Substitutions in a minibinder against a CZB domain-containing protein

The target is a CZB domain-containing protein from Vogesella.

Target sequence: MAKAITAGTNASFMEVVKLDHVVYKMEIYKAFIGYHTLDAGQLSNHTHCRLGKWYYEGRGHQQCRDQTSYGQLEAPHARVHESGKAALQAFYAADYSAASQALATMEQSSEEVMGLLDRLVHLSH

Starting binder sequence: MRLARLERRKRKIRRKVRRIVEDAPDDMTDKEVAELVIKEVAEDFRRNGDSGEELLFLLVDAQELLVKIFLKRKQ

Predicted structure:
Amino acid sequence: MAKAITAGTNASFMEVVKLDHVVYKMEIYKAFIGYHTLDAGQLSNHTHCRLGKWYYEGRGHQQCRDQTSYGQLEAPHARVHESGKAALQAFYAADYSAASQALATMEQSSEEVMGLLDRLVHLSH
Amino acid sequence: MRLARLERRKRKIRRKVRRIVEDAPDDMTDKEVAELVIKEVAEDFRRNGDSGEELLFLLVDAQELLVKIFLKRKQ
């Protein structure tokens, strides 16, 4: 197990990825509060963040793709980024009902991602 | 981080956030209210000696609640 996978799925990497998504959400919330203006185009899509690079180009793709939790990760991860952008777009269009719905979707999808990352850590030890 | 401990901390902080919002003067802006919330989370962090990671999770949870309240007011 020494070669394993440890760098691609270890607890330290997964905690960093979780914090990346915490920071992502905080930037959106700061825009809603009025601390800054955040253009939806400035938000990364799910393929260009640290988790996305691990998933499509990195050790996740090479070493974990046969795991159920790995296969389940793509959809909710994409949904976090998509709904975050949708929330900002709706907010700046003053569609506060749509912004609220998009934020709820973002938070639900974020919880799914966090749970799947935890399972991947357990499987990879 | 312990999930049960973190959830209890979130509930405590959420109660404080609701109180801050309820007690805020009518002329206080959303940004000013958010600053009071950030100060409360920071004080709670100092009292409890949490890790920086726990602070970030608690802070984002407080911000989520605050944003939900502000959006409801705009609707």
């Amino acid at each position: 197990m020494a070669k394993a996978i440890t760098a691609g799925t270890n607890a330290s990497f997964m905690e960093v990825v979780k914090l990346d998504h915490v920071v992502y959400k905080m930037e959106i919330y700061k825009a809603f509060i009025g601390y800054h203006t955040l253009d939806a185009g400035q938000l990364s899509n799910h393929t260009h963040c640290r988790l996305g690079k691990w998933y499509y180009e990195g050790r996740g793709h090479q070493q974990c793709r046969d795991q159920t939790s790995y296969g389940q990760l793509e959809a909710p991860h994409a949904r976090v980024h998509e709904s975050g952008k949708a929330a900002l777009q709706a907010f700046y269009a003053a569609d506060y009902s749509a912004a609220s719905q998009a934020l709820a979707t973002m938070e639900q999808s974020s919880e799914e991602v966090m749970g799947l990352l935890d399972r991947l850590v357990h499987l990879s030890h | 981080m312990r999930l049960a401990r973190l959830e209890r901390r979130k509930r405590k902080i959420r109660r404080k956030v609701r109180r801050i919002v309820e007690d805020a003067p009518d002329d206080m802006t959303d940004k000013e209210v958010a600053e009071l919330v950030i100060k409360e989370v920071a004080e709670d962090f100092r009292r409890n000696g949490d890790s920086g990671e726990e602070l970030l999770f608690l802070l984002v949870d407080a911000q989520e609640l605050l944003v939900k309240i502000f959006l409801k007011r705009k609707q």

All the structures and binding outcomes here are computed predictions, and none has been measured.

The first step is L56F, in the binder's third helix, where the leucine only grazes the target's L19, V22 and M26. Is predicted binding up, down or flat? Down, so the starting design remains the parent sequence, the best so far and the base for the next step. The phenylalanine grazes the same residues, which suggests that its extra bulk finds nothing to fill.

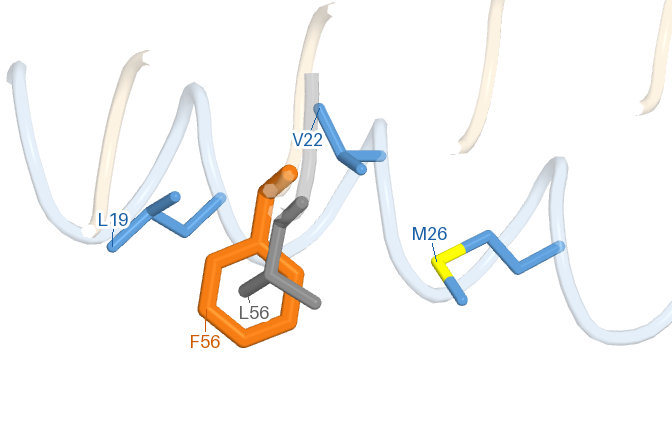
L56F beside the target's L19, V22 and M26, with the old side chain in gray, the new one in orange and the target's residues in blue. Throughout, dashed lines are the polar contacts of just the one model drawn; the text counts only contacts that most of the models share.

Further along that helix, the binder's F70 rests against the target's I33. If F70Y were made, would predicted binding suffer? Yes, badly, and the substitution is dropped. The variant has no reliable placement on the target, so its contacts cannot be read. Tyrosine adds only a hydroxyl, and one possibility is that this greasy spot has neither room nor a partner for it.

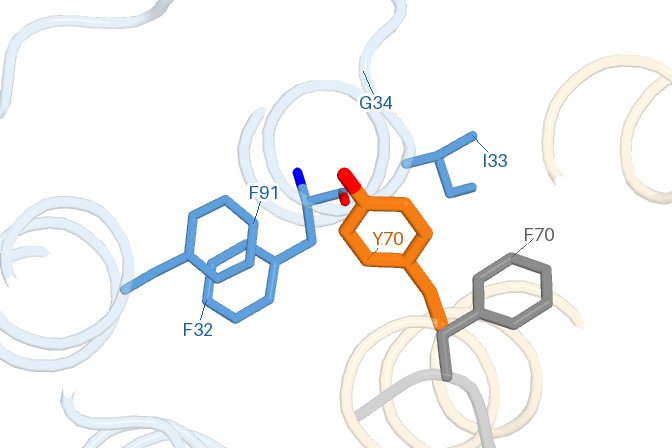
F70Y laid onto the parent's pose, with the target's F32, I33, G34 and F91.

The binder's E53, also in the third helix, lies against the target's L19 and near the like charge of its E15. What does E53L do to predicted affinity? It lowers it, and the parent sequence stands. The leucine merely brushes E15 and gives up the packing with L19, while the binder's V60 loses the target's K25 and its K74 loses F91. Removing the repulsion apparently does not make up for the lost packing.

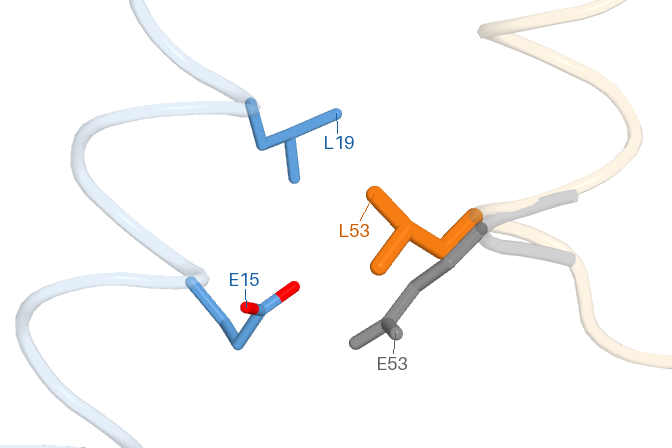
E53L with the target's E15 and L19.

The next step pairs L66F with F70W. The binder's L66 scarcely reaches the target's I33, while F70 sits against it. Does modelled binding go up, go down or stay flat? It goes far down, with no dependable complex predicted, and neither substitution is kept. Larger side chains at both positions may crowd I33, though the blame cannot be divided between them.

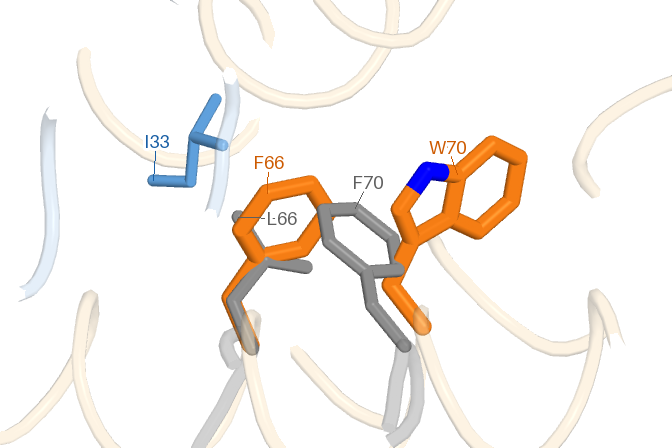
L66F and F70W laid onto the parent's pose, with the target's I33.

The binder's K74, near the end of the third helix, lies along the target's F91 and Y96. Would predicted binding suffer if K74E were made together with F70M, at the position touching I33? Yes, severely, and the pair is discarded. The model cannot settle on a bound arrangement. Methionine lacks the flat ring of phenylalanine, and glutamate brings a shorter, negative side chain to an aromatic patch, so either could be responsible.

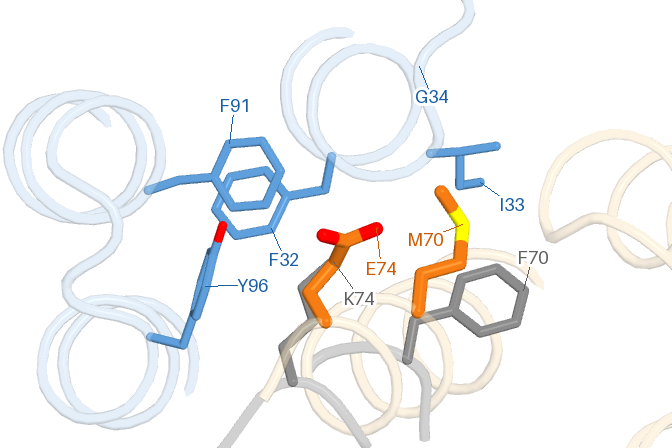
F70M and K74E laid onto the parent's pose, with the target's F32, I33, G34, F91 and Y96.

The binder's E53 sits by the target's E15 and L19, and one helical turn away its F57 touches V22. What do E53R and F57Y together do to the computed affinity? They raise it, and this variant becomes the parent sequence. The arginine forms a salt bridge with E15 and keeps the contact with L19, and the tyrosine now covers L19 as well as V22. Unlike the earlier leucine, arginine turns repulsion into attraction while preserving the packing. That is a plausible source of the gain, but the tyrosine may share the credit.

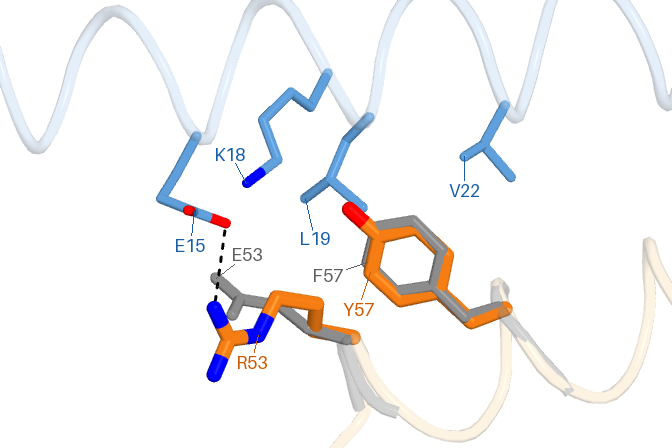
E53R and F57Y with the target's E15, K18, L19 and V22.

In the third helix, the binder's E64 touches the target's Y29 and the similarly charged E107, and its L71 nestles among F32, F91, Y96 and S100. Is expected binding up, down or flat after E64A with L71Q? Sharply down, with no trustworthy pose, so the parent sequence is unchanged. A polar amide in a largely aromatic pocket is the likelier problem, although this step does not separate the two substitutions.

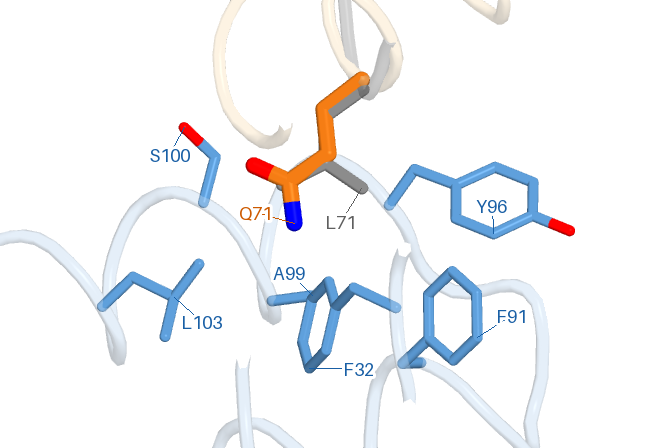
L71Q laid onto the parent's pose, with the target's F32, F91, Y96, A99, S100 and L103.

The binder's R53 now pairs with the target's E15 and touches L19, while E64 still meets Y29 and E107. If R53V and E64D were made, would modelled binding suffer? Yes, and both are set aside. The valine keeps L19 but cannot form the salt bridge. The aspartate stays against Y29 and gains a hydrogen bond to it, yet remains near the negative E107. The lost charge pair is a reasonable explanation, though the shorter acid may also contribute.

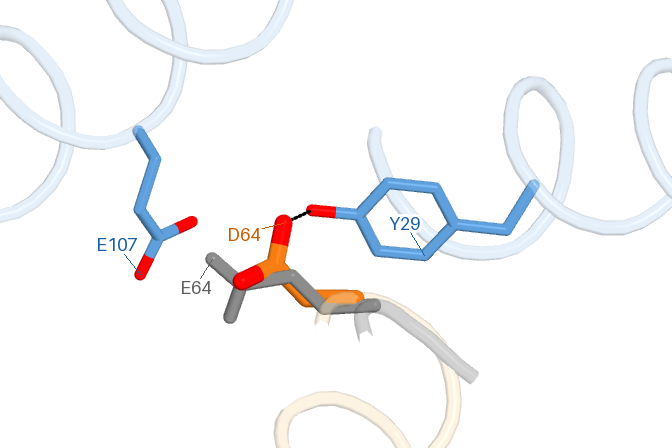
E64D with the target's Y29 and E107.

In the binder's second helix, E35 makes only glancing contact with a loop residue of the target that happens to share its number, Y35. What does E35D do to predicted affinity? It raises it, and D35 joins R53 and Y57 in the parent sequence. The aspartate settles against the target's Y35 and hydrogen bonds with it, including through the backbone. The charge is the same, so the gain probably comes from geometry, with the shorter side chain placing its carboxylate where the loop can use it.

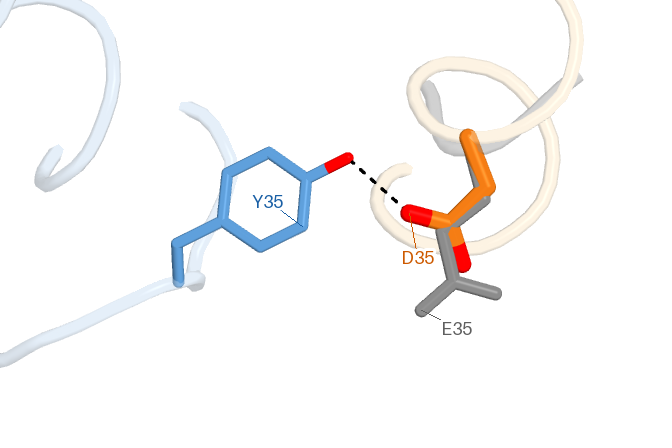
E35D with the target's Y35.

With the binder's D35 packed against and hydrogen bonded to the target's Y35, is computed binding after D35L up, down or flat? Far down, and the aspartate stays. No convincing complex is predicted. Leucine branches much as aspartate does but its side chain cannot hydrogen bond, which suggests that this position needs polar chemistry as well as a suitable shape.

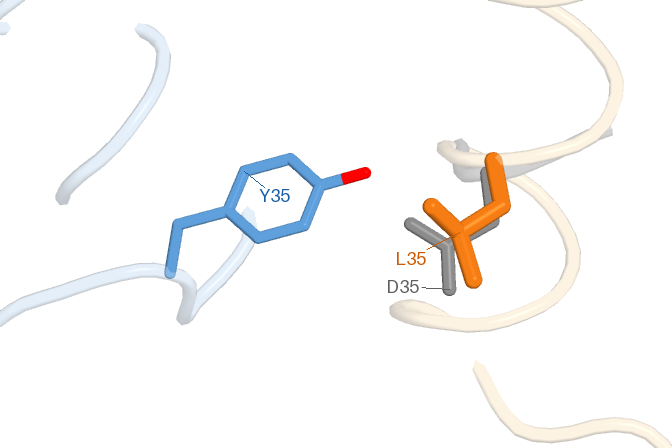
D35L laid onto the parent's pose, with the target's Y35.

The binder's V60, in the middle of the third helix, contacts the target's V22, M26 and Y29. Would V60E hurt predicted binding? No, it holds about steady, and the parent sequence keeps its valine. The glutamate preserves those contacts and reaches the target's K25 to form a salt bridge, but the binder's L56 comes away from M26. The new charge pair may just offset that loss and the cost of partly burying an acid.

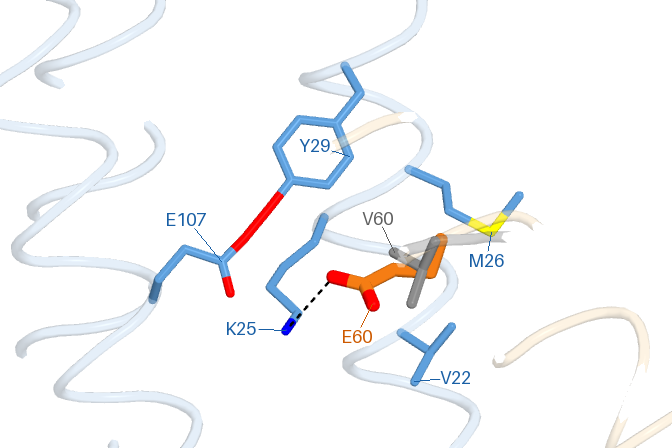
V60E with the target's V22, K25, M26, Y29 and E107.

What happens to expected affinity when V60E, at the position facing the target's V22, M26 and Y29, is combined with E64A, at the one facing Y29 and E107? Nothing meaningful, and the pair is not carried forward. E60 bridges to the target's K25 and hydrogen bonds to Y29, while A64 still touches Y29 and ends the repulsion with E107. The binder's Y57 gains a hydrogen bond to E15 and its Q63 reaches I33, but L56 again loses M26. Since alanine is tolerated at 64 here, L71Q looks more likely to have caused the earlier collapse.

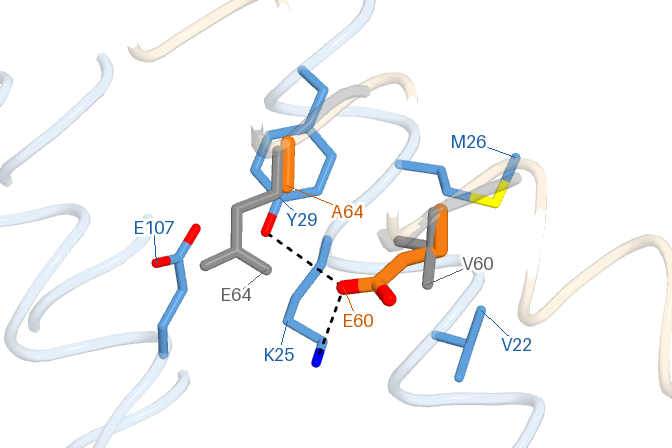
V60E and E64A with the target's V22, K25, M26, Y29 and E107.

The binder's D27 lies in a loop and has no lasting contact with the target. Is predicted binding up, down or flat when D27S accompanies V60E, which replaces the valine against V22, M26 and Y29? Flat, so the parent sequence stands. The serine makes no lasting contact either. E60 again pairs with the target's K25, the binder's Y57 hydrogen bonds to E15, and L56 slips off M26. A drawn-in charge partner, it seems, need not add anything overall.

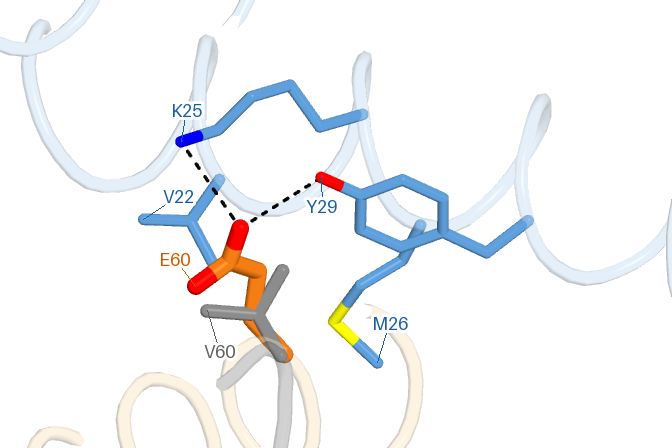
V60E with the target's V22, K25, M26 and Y29.

The binder's D35 hydrogen bonds to the target's Y35, and its F70 leans on I33. If D35N and F70S were made, would computed binding suffer? Yes, heavily, and neither is retained. The variant finds no credible position on the target. Serine removes a large hydrophobic ring from a position already sensitive to change, which could be enough alone, so whether asparagine can stand in for aspartate remains open.

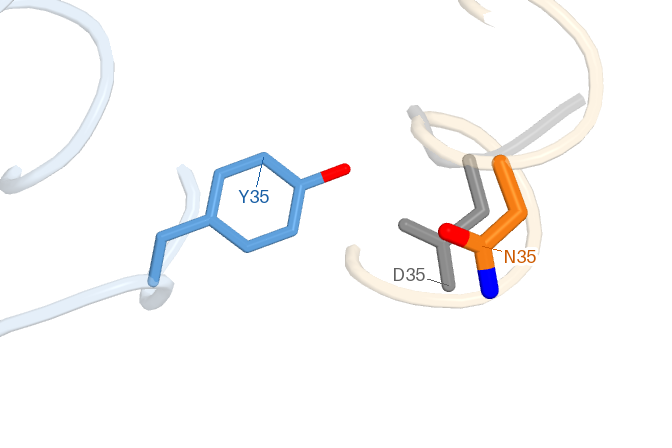
D35N laid onto the parent's pose, with the target's Y35.

What does K74A do to modelled affinity, given that the binder's lysine runs along the target's F91 and Y96? It lowers it greatly, and the lysine stays. The alanine still touches Y96 but falls short of F91, and the binder's F70 loses its contact with I33. The long lysine probably serves as a packing surface for the aromatic rings and helps seat this end of the helix.

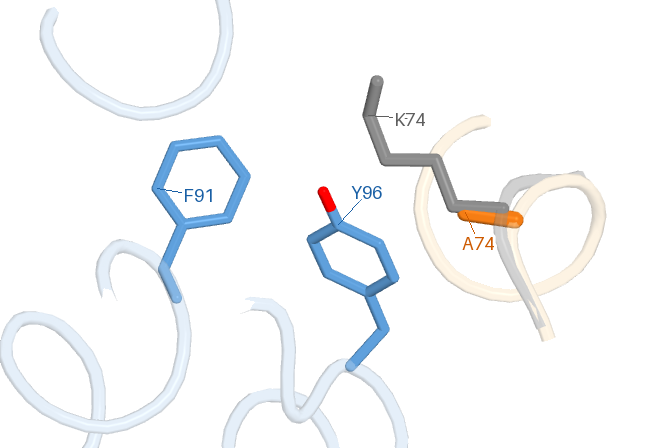
K74A with the target's F91 and Y96.

The binder's L59, in the third helix, rests on the target's M26. After L59M, is predicted binding up, down or flat? Flat, and the parent sequence keeps its leucine. The methionine makes the same contact, so one medium-sized hydrophobic side chain appears to serve about as well as the other.

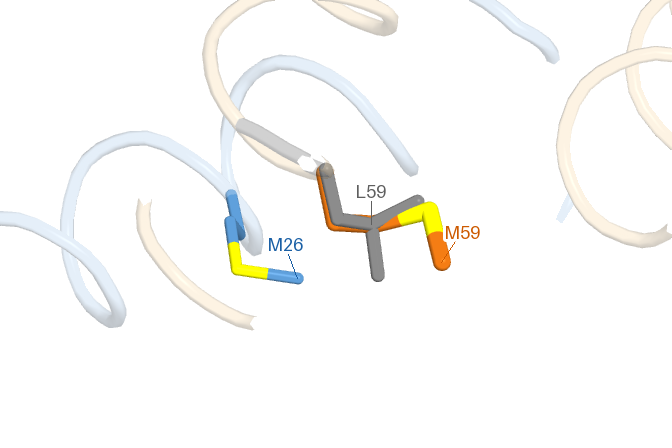
L59M with the target's M26.

The binder's V67, in the same helix, sits among the target's Y29, F32 and I33. Would V67E weaken predicted binding? Yes, drastically, and it is rejected. No bound arrangement can be modelled with confidence. At position 60 a glutamate could reach the target's K25, but here it would probably be buried among hydrophobic side chains with its charge unpaired.

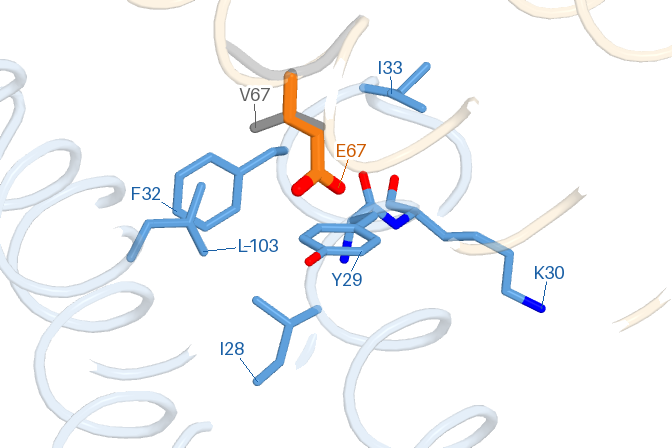
V67E laid onto the parent's pose, with the target's I28, Y29, K30, F32, I33 and L103.

In the second helix, the binder's I38 lies against the target's Y35. What does I38P do to expected affinity? It lowers it, and the isoleucine is retained. The proline has no steady contact with the target. Proline also lacks the backbone hydrogen a helix relies on, so it may disturb the nearby D35 as well as giving up the packing.

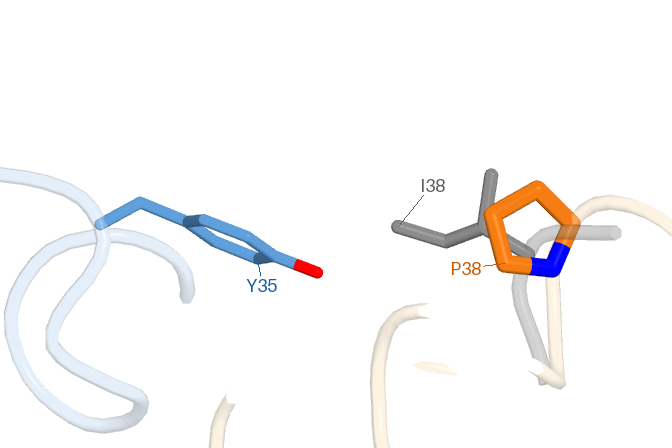
I38P with the target's Y35.

The best design overall carries E35D, E53R and F57Y. It is predicted to bind far better than the starting design, and its interface is modelled with confidence.

Final binder sequence: MRLARLERRKRKIRRKVRRIVEDAPDDMTDKEVADLVIKEVAEDFRRNGDSGRELLYLLVDAQELLVKIFLKRKQ

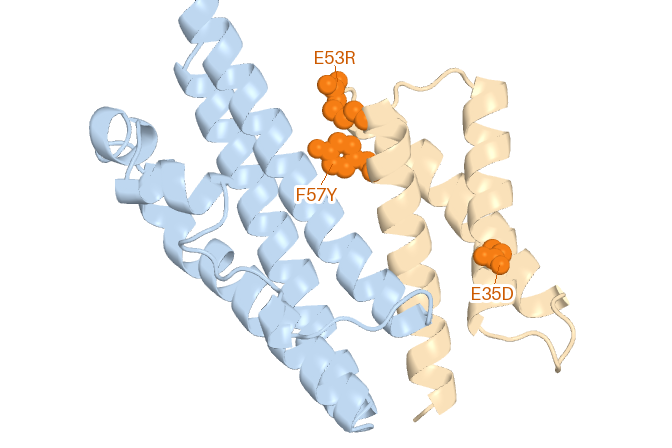
The whole final complex, with the target in pale blue, the binder in pale orange and the side chains that differ from the start as orange spheres.

The predictions favor a binder whose third helix lays a hydrophobic face along the target, with valine at 67 against Y29, F32 and I33, phenylalanine at 70 on I33, leucine at 71 in the pocket of F32, F91 and Y96, and a long lysine at 74 across F91 and Y96. At the other end of that helix they favor arginine at 53, opposite the target's E15, together with tyrosine at 57 over L19 and V22. From the second helix, the target's Y35 is best met by a short, hydrogen-bonding aspartate at 35 and an isoleucine at 38.

There is predicted latitude for methionine at binder position 59 and glutamate at 60, the latter also with alanine at 64 or serine at 27, but none brings a gain. The predictions argue against phenylalanine at 56, leucine at 35 or 53, proline at 38, an acid at 67 and shortening the side chain at 74. A polar residue at 71 is suspect, and every variant that replaced the phenylalanine at 70 fared far worse, though only tyrosine was tried there alone.